A proline just ahead of a β-strand marks this site on the target, a DUF4406 domain-containing protein from Erysipelotrichales, and all three CDR loops of the starting nanobody touch it. The structures and changes in binding described here are predicted, not measured.

Target sequence: MKVYISQPYAFKSDEEIVKVREDIIKQLHAYLKDVEVLDSVIQKEQTFGLKQLSQSILVLSDADAIIFAPGWEKSRGCRIEHTIAEEFHIPIINLQKKD

Starting nanobody: EVQLVESGGGVVQPGGSLRLSCAASGFTISDYITYWYRQAAGIERELIASITRKGKTLYVDSVKGRFTISRDNSENTMYLQMNSLRAEDTGLYYCARAREGYTTIDVGNTDSVDYWGQGTLVTVSS

Structure prediction before any mutation:
């Protein structure tokens, strides 16, 4: 199963972005088997808002599922990706336990 | 109207195999995300595996290559092939269907489910 990670980039250092990504990857592998996380290289470029989002959407279009990082609701890009997932029926993985 | 009926449970020795079936009626199984859950005594139902509308499969780590989820759309039936069974696999196995229009796979809870089967008991003992 190919998984796309949707995470906020605005006002974050490269180190913060990588740390969030690594934490999510660790969680995915701790709970799930046979998960391939899609490459985030396209998401390194934050200078071209809409162009960068279009490249992220191309990567998302190859995904079998999507997972959202904490704080995604405050990110325009993540909210758009969430809307795409809902409208195109891309499964959203939720690792949060009840209570 | 909507029903899910599990079958194939039984008593098996450690290292054995079982194949569970989930016959669906009242809906087309490939139109929904569908799941296998299990419940051991004293534990909440836990996700084992899921199959998406497109047929992509997801497994929890605890079944690590021992279980295979599959679907036969012409029979409107979902399956769970269980190999290398262990004592900790003992429990009641449920098939489940996602809520209409729901696209979230909840790994740590059951909020995504609107219909459950009655369950089929799997006992792994020597």
């Amino acid at each position: 199963m190919k998984v796309y990670i949707s995470q906020p980039y605005a006002f974050k250092s490269d180190e913060e972005i990588v740390k969030v990504r690594e934490d999510i990857i660790k969680q995915l592998h701790a709970y799930l088997k046979d998960v391939e996380v899609l490459d985030s290289v396209i998401q390194k470029e934050q200078t071209f808002g809409l162009k960068q989002l279009s490249q992220s959407i191309l990567v998302l279009s190859d995904a079998d599922a999507i997972i959202f990082a904490p704080g995604w609701e405050k990110s325009r890009g993540c909210r758009i990706e969430h809307t795409i997932a809902e409208e195109f029926h891309i499964p959203i993985i939720n690792l949060q336990k009840k209570d | 109207e909507v029903q899910l009926v599990e079958s194939g449970g039984g008593v098996v020795q450690p290292g054995g195999s079982l194949r569970l079936s989930c016959a669906a009626s009242g809906f087309t199984i490939s139109d929904y995300i569908t799941y296998w859950y299990r419940q051991a005594a004293g534990i909440e139902r836990e996700l084992i595996a899921s199959i998406t509308r497109k047929g992509k499969t997801l497994y929890v780590d605890s079944v690590k290559g021992r279980f295979t989820i599959s679907r036969d759309n012409s029979e409107n039936t979902m399956y769970l092939q269980m190999n290398s069974l262990r004592a900790e696999d003992t429990g009641l196995y449920y098939c489940a269907r996602a809520r209409e229009g729901y696209t979230t796979i909840d790994v740590g809870n059951t909020d995504s489910v609107d219909y459950w089967g009655q369950g089929t008991l799997v006992t792994v003992s020597s």

Numbering is sequential along each chain and follows no antibody scheme. The binder's Ile33, Thr52 and Ile105 gather around that proline, Pro91. CDR3 pairs backbone to backbone with the target strand from Ile92 to Asn94, while CDR2 meets Met1, Leu32, Lys33 and Asp64. Each candidate is compared with the parent sequence, the best design so far.

The N109Y candidate, altered in CDR3, shows a large loss of predicted affinity. Asn109 hydrogen-bonds to the backbone of target Gln96 and rests against Lys98. With tyrosine the binder cannot be placed reliably, perhaps because the ring is too bulky there.

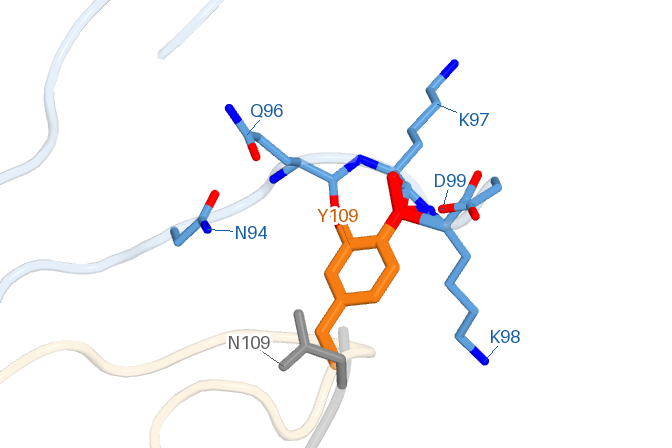
N109Y, with the old side chain gray, the new one orange and target residues, including Gln96 and Lys98, blue. The close-ups each come from a single predicted structure, whose polar contacts are dashed; the text goes by what most predictions agree on, which may be fewer bonds.

The N109D change seems to hurt modelled binding. Aspartate bonds to the backbone of target Lys98 but gives up the Gln96 bond and the packing against Lys98, possibly because its side chain cannot donate hydrogen bonds.

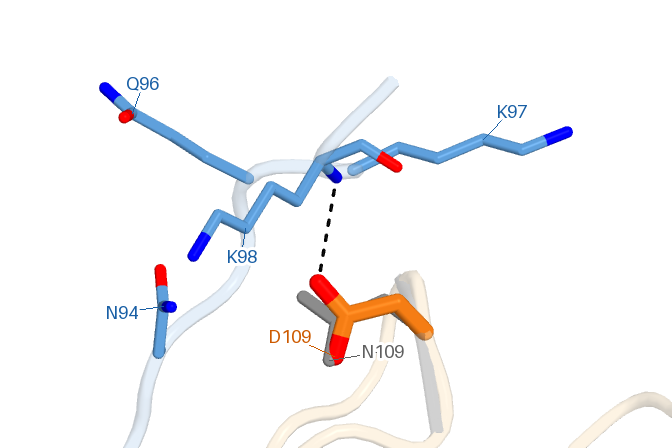
N109D beside target Gln96, Lys97 and Lys98.

For V107Q, in CDR3, the computed verdict is a severely impaired binder. Valine lies against target Leu32 and Leu95 while its backbone pairs with Asn94. Glutamine yields no dependable complex, suggesting that these leucines need a nonpolar partner.

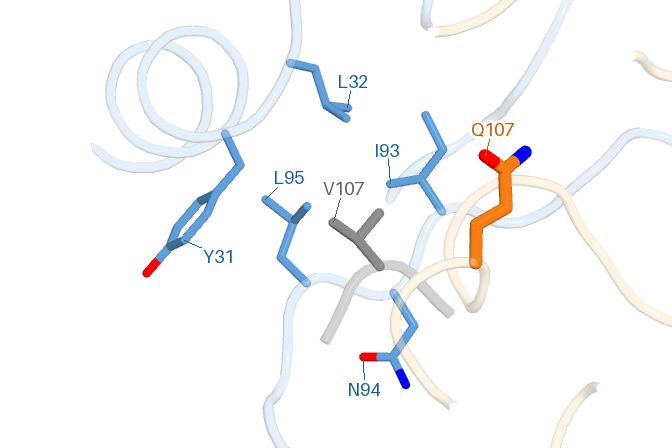
V107Q laid onto the parent's pose, near target Leu32, Asn94 and Leu95.

Candidate I105T brings a steep fall in predicted affinity. Ile105 covers target Pro91 and makes backbone hydrogen bonds with Ile92 and Asn94. The variant's placement is uncertain, but the smaller, polar threonine probably removes hydrophobic support from this pairing.

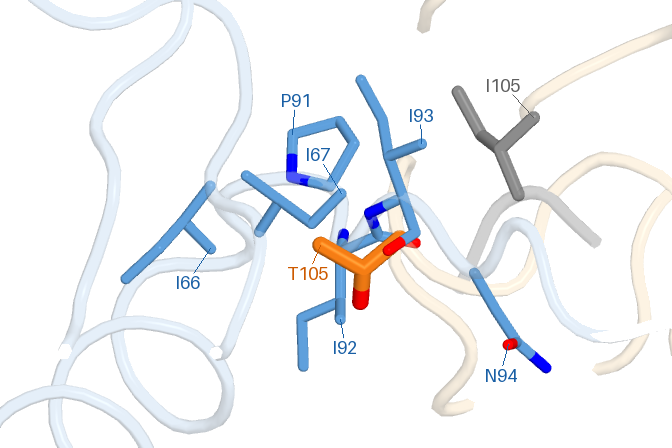
I105T laid onto the parent's pose, along target Pro91 to Asn94.

The R53K mutation in CDR2 seems to do nothing to expected binding. Arginine leans on target His89, whereas lysine only grazes it, so close contact here appears dispensable. The parent sequence keeps arginine.

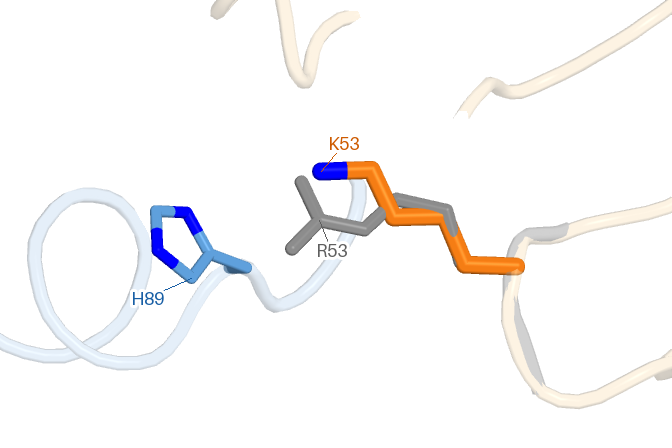
R53K beside target His89.

For T104N, in CDR3, the prediction is a much poorer binder. Threonine sits against target Ile92, and asparagine leaves no trustworthy binding arrangement. Threonine's methyl group and strand-favoring branched shape may both matter.

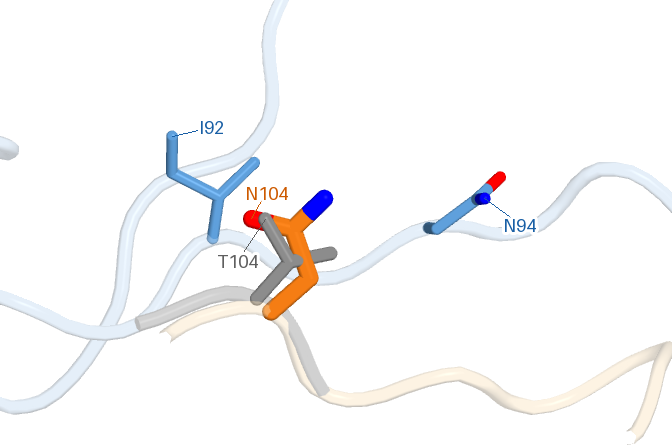
T104N beside target Ile92 and Asn94.

With V107S, predicted affinity drops sharply. Valine's contacts with target Leu32 and Leu95 give way to an unresolved interface. Since small serine fares like the longer glutamine, lost hydrophobic contact is a likelier cause than size alone.

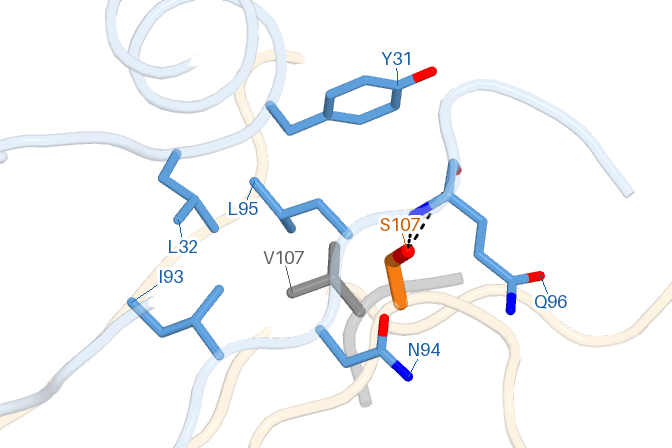
V107S near target Leu32, Asn94 and Leu95.

The T52R change in CDR2 appears to hurt modelled binding badly. Threonine fits against target Pro91, and with arginine no convincing fit emerges. A long, charged side chain may be hard to accommodate beside the proline ring.

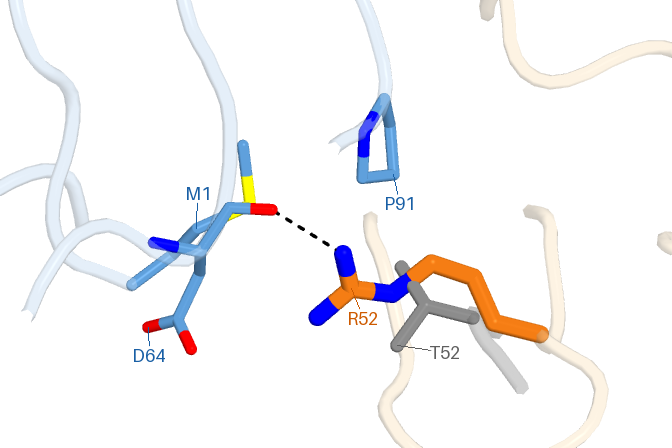
T52R near target Met1, Asp64 and Pro91.

For D106E, in CDR3, the computed verdict is an improved binder. Aspartate hydrogen-bonds to target Asn94; glutamate does so too and also lies against it. The extra methylene plausibly adds contact without sacrificing the polar interaction. D106E enters the parent sequence.

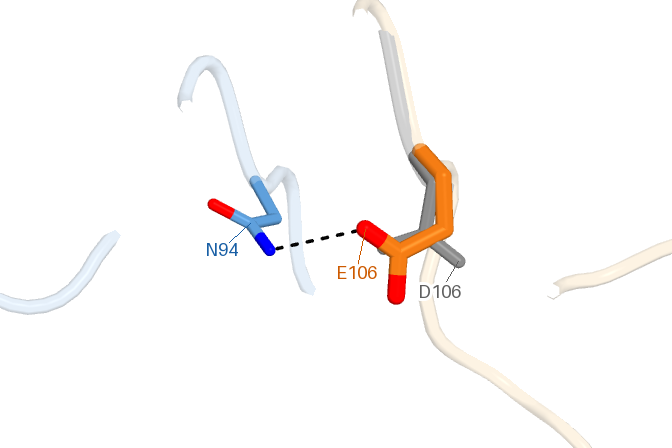
D106E beside target Asn94.

On this new parent, T104N again produces a large loss of predicted affinity. Threonine's contact with target Ile92 is replaced by an uncertain interface, so the neighboring Glu106 evidently does not compensate.

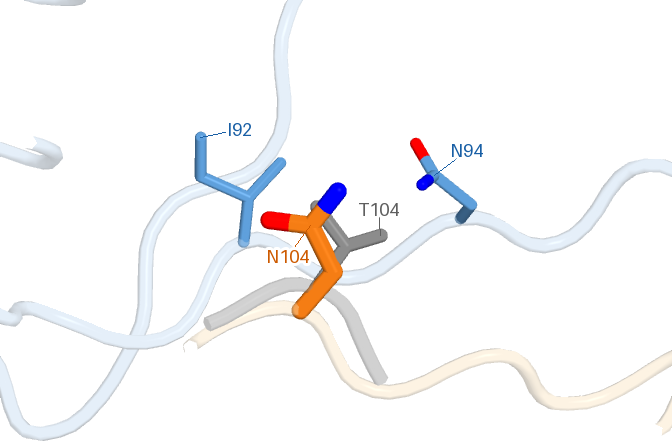
T104N with target Ile92 and Asn94.

The L58M mutation in CDR2 seems to weaken predicted binding. Leucine touches target Met1, Leu32 and Ile93, while methionine loses Ile93. Both are hydrophobic, which suggests that leucine's branched shape fills this patch better.

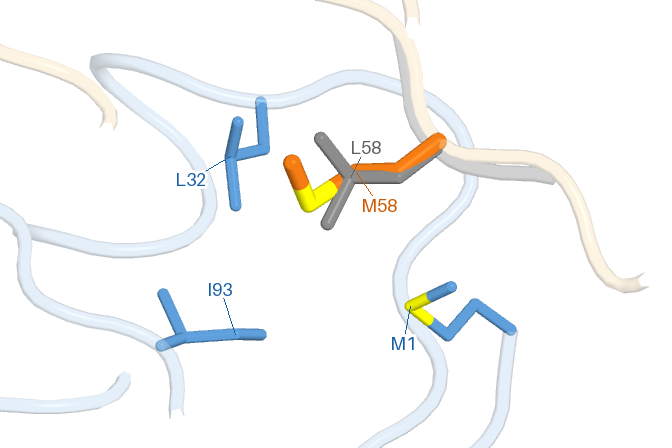
L58M among target Met1, Leu32 and Ile93.

Candidate T103M, altered in CDR3, is modelled as an equivalent binder. Methionine retains threonine's contact with target His89 and its backbone bond to Ile92, and also reaches Pro91. The added nonpolar contact brings no evident benefit, and the mutation is set aside.

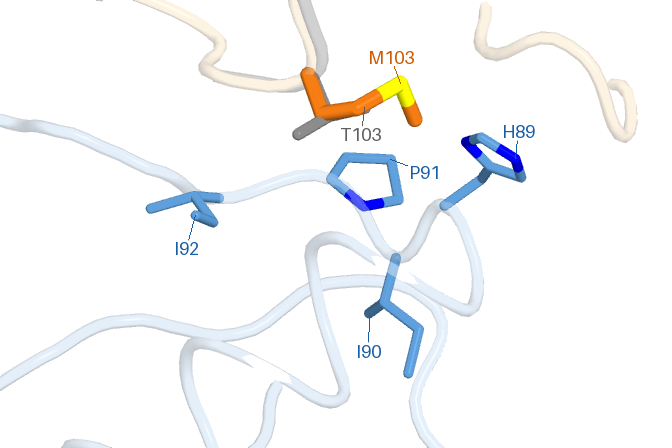
T103M beside target His89, Pro91 and Ile92.

With D31S, in CDR1, predicted affinity stays about level. Neither aspartate nor serine makes lasting contact with the target, consistent with a position outside the interface. The parent sequence is unchanged.

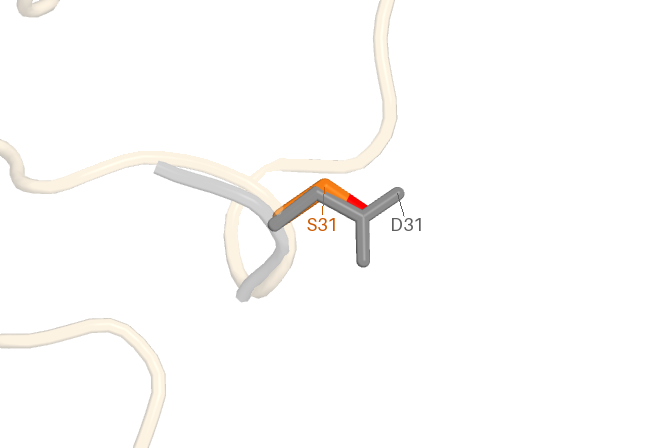
D31S, with no target residue close enough to be drawn.

The T57M change in CDR2 seems to hurt computed binding. Either residue merely brushes target Met1, so local contacts do not explain the result. Elsewhere, the binder's framework Asp61 stops packing against target Tyr31, which may signal a shift in position.

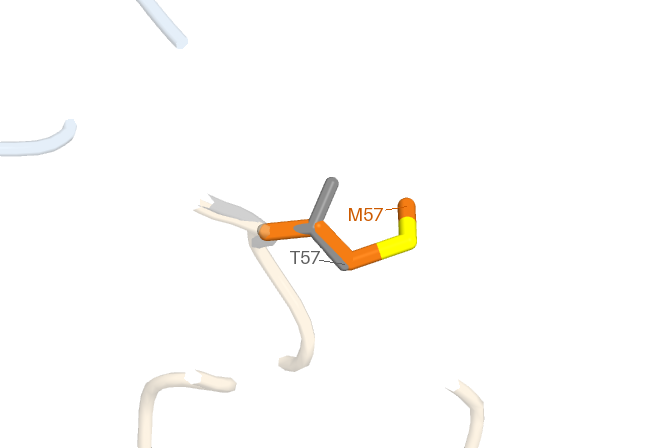
T57M, with no target residue near enough to appear.

For T103N, the prediction is a better binder. Asparagine preserves the contact with target His89 and the backbone pairing with Ile92, and adds hydrogen bonds to the backbones of Ala85 and Ile90. These amide bonds appear to outweigh the loss, once more, of binder Asp61 packing against target Tyr31. T103N is carried forward with D106E.

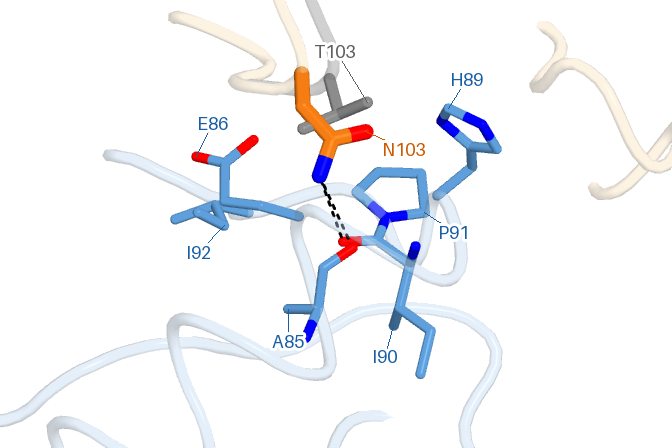
T103N among target Ala85, His89, Ile90 and Ile92.

Candidate Y59R, altered in CDR2, roughly matches its parent in predicted affinity. Arginine keeps tyrosine's backbone bond to target Lys33, packs against that lysine, and adds a backbone hydrogen bond and salt bridge with Asp34. Binder Asp61 also regains its packing. The cost of desolvating and ordering arginine may cancel these gains, and tyrosine stays.

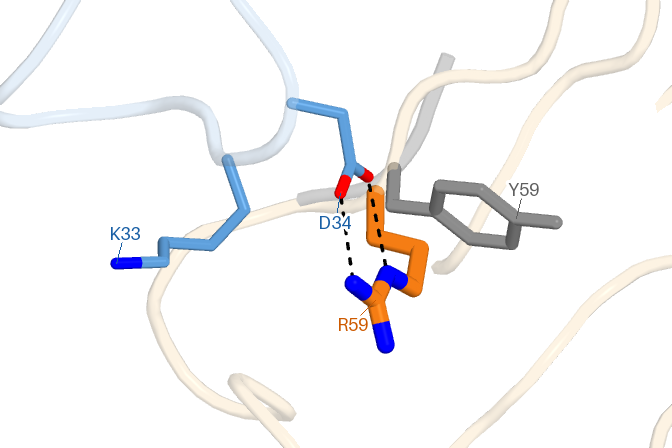
Y59R beside target Lys33 and Asp34.

The G108F mutation in CDR3 seems to help modelled binding. Glycine only skims target Asn94, Gln96 and Lys97, whereas phenylalanine settles against Tyr31, Leu95 and Lys97, probably burying nonpolar surface that glycine leaves open. Binder Asp61 again rests on target Tyr31. G108F joins the parent sequence.

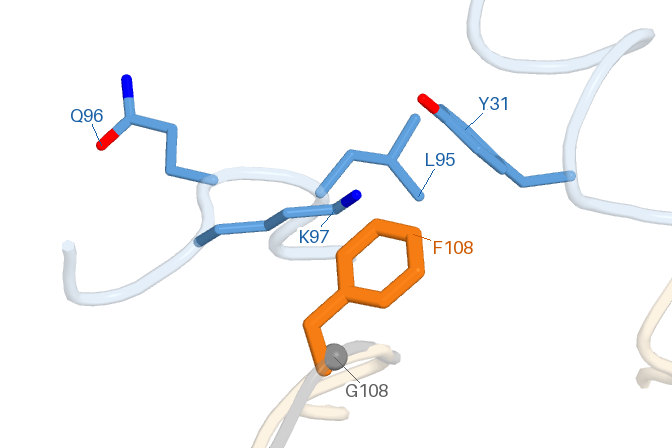
G108F near target Tyr31, Leu95 and Lys97.

For N103M, the computed verdict is an impaired binder. Methionine gains contact with target Pro91 but forfeits the bonds to the Ala85 and Ile90 backbones. Given its earlier parity with threonine, this points to hydrogen bonding as the source of asparagine's advantage.

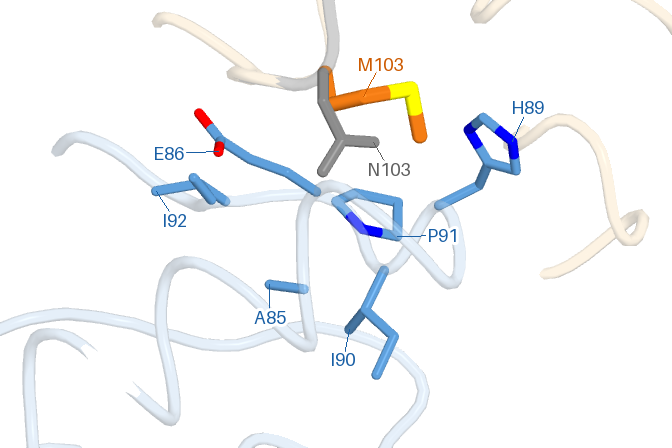
N103M among target Ala85, His89, Ile90 and Pro91.

With K56E, in CDR2, predicted affinity falls. Both side chains lie against target Asp64, but glutamate brings a negative charge close to that carboxylate, and repulsion is the likely penalty. Lysine is retained.

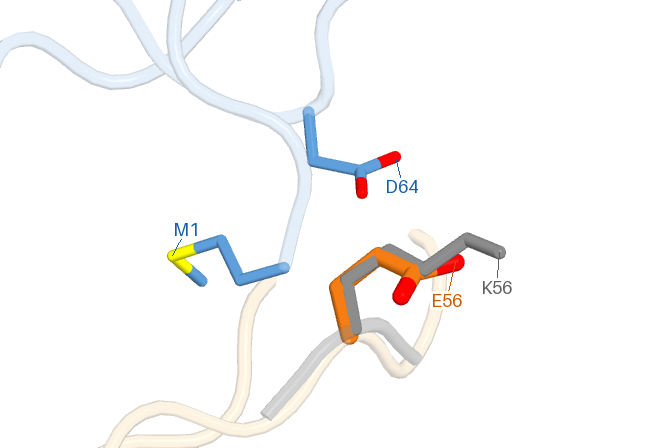
K56E near target Met1 and Asp64.

The best design overall combines T103N, D106E and G108F, and is predicted to bind far better than the starting nanobody.

Final sequence: EVQLVESGGGVVQPGGSLRLSCAASGFTISDYITYWYRQAAGIERELIASITRKGKTLYVDSVKGRFTISRDNSENTMYLQMNSLRAEDTGLYYCARAREGYNTIEVFNTDSVDYWGQGTLVTVSS

In its confidently modelled interface, binder Arg53 also hydrogen-bonds to target His89, and binder Asp111 forms a salt bridge with target Lys98. Binder Asn109 still touches Lys98 but no longer bonds to Gln96.

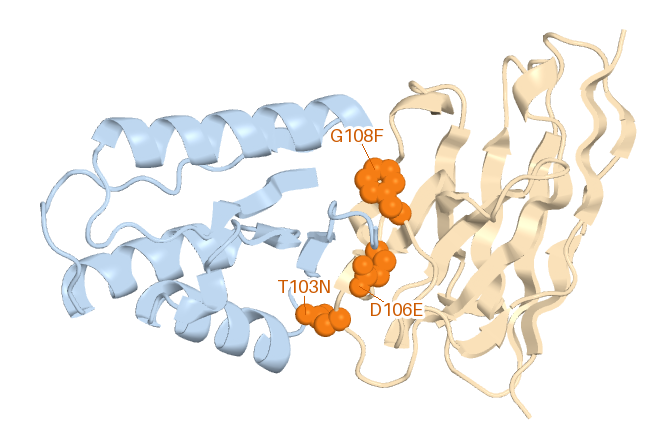
The final complex, with the target pale blue, the binder pale orange and the side chains changed by T103N, D106E and G108F as orange spheres.

Against this target, the predictions favor a CDR3 that pairs with the Ile92 to Asn94 strand and supports the pairing with branched side chains: the binder's Thr104 on Ile92, Ile105 on Pro91, and Val107 on Leu32 and Leu95. Around that core, they favor an amide at binder position 103 to engage the target backbone, glutamate at 106 to meet Asn94, an aromatic ring at 108 to cover Tyr31 and Leu95, and asparagine retained at 109. In CDR2 they prefer compact Thr52, positive Lys56 and branched, hydrophobic Leu58, while binder positions 31, 53 and 59 tolerate the substitutions tried. They disfavor polar replacements at 105 and 107, asparagine at 104, bulky residues at 52 and 109, methionine at 57 or 58, and negative charge beside target Asp64. Additional contacts alone, as T103M and Y59R show, do not ensure better predicted binding.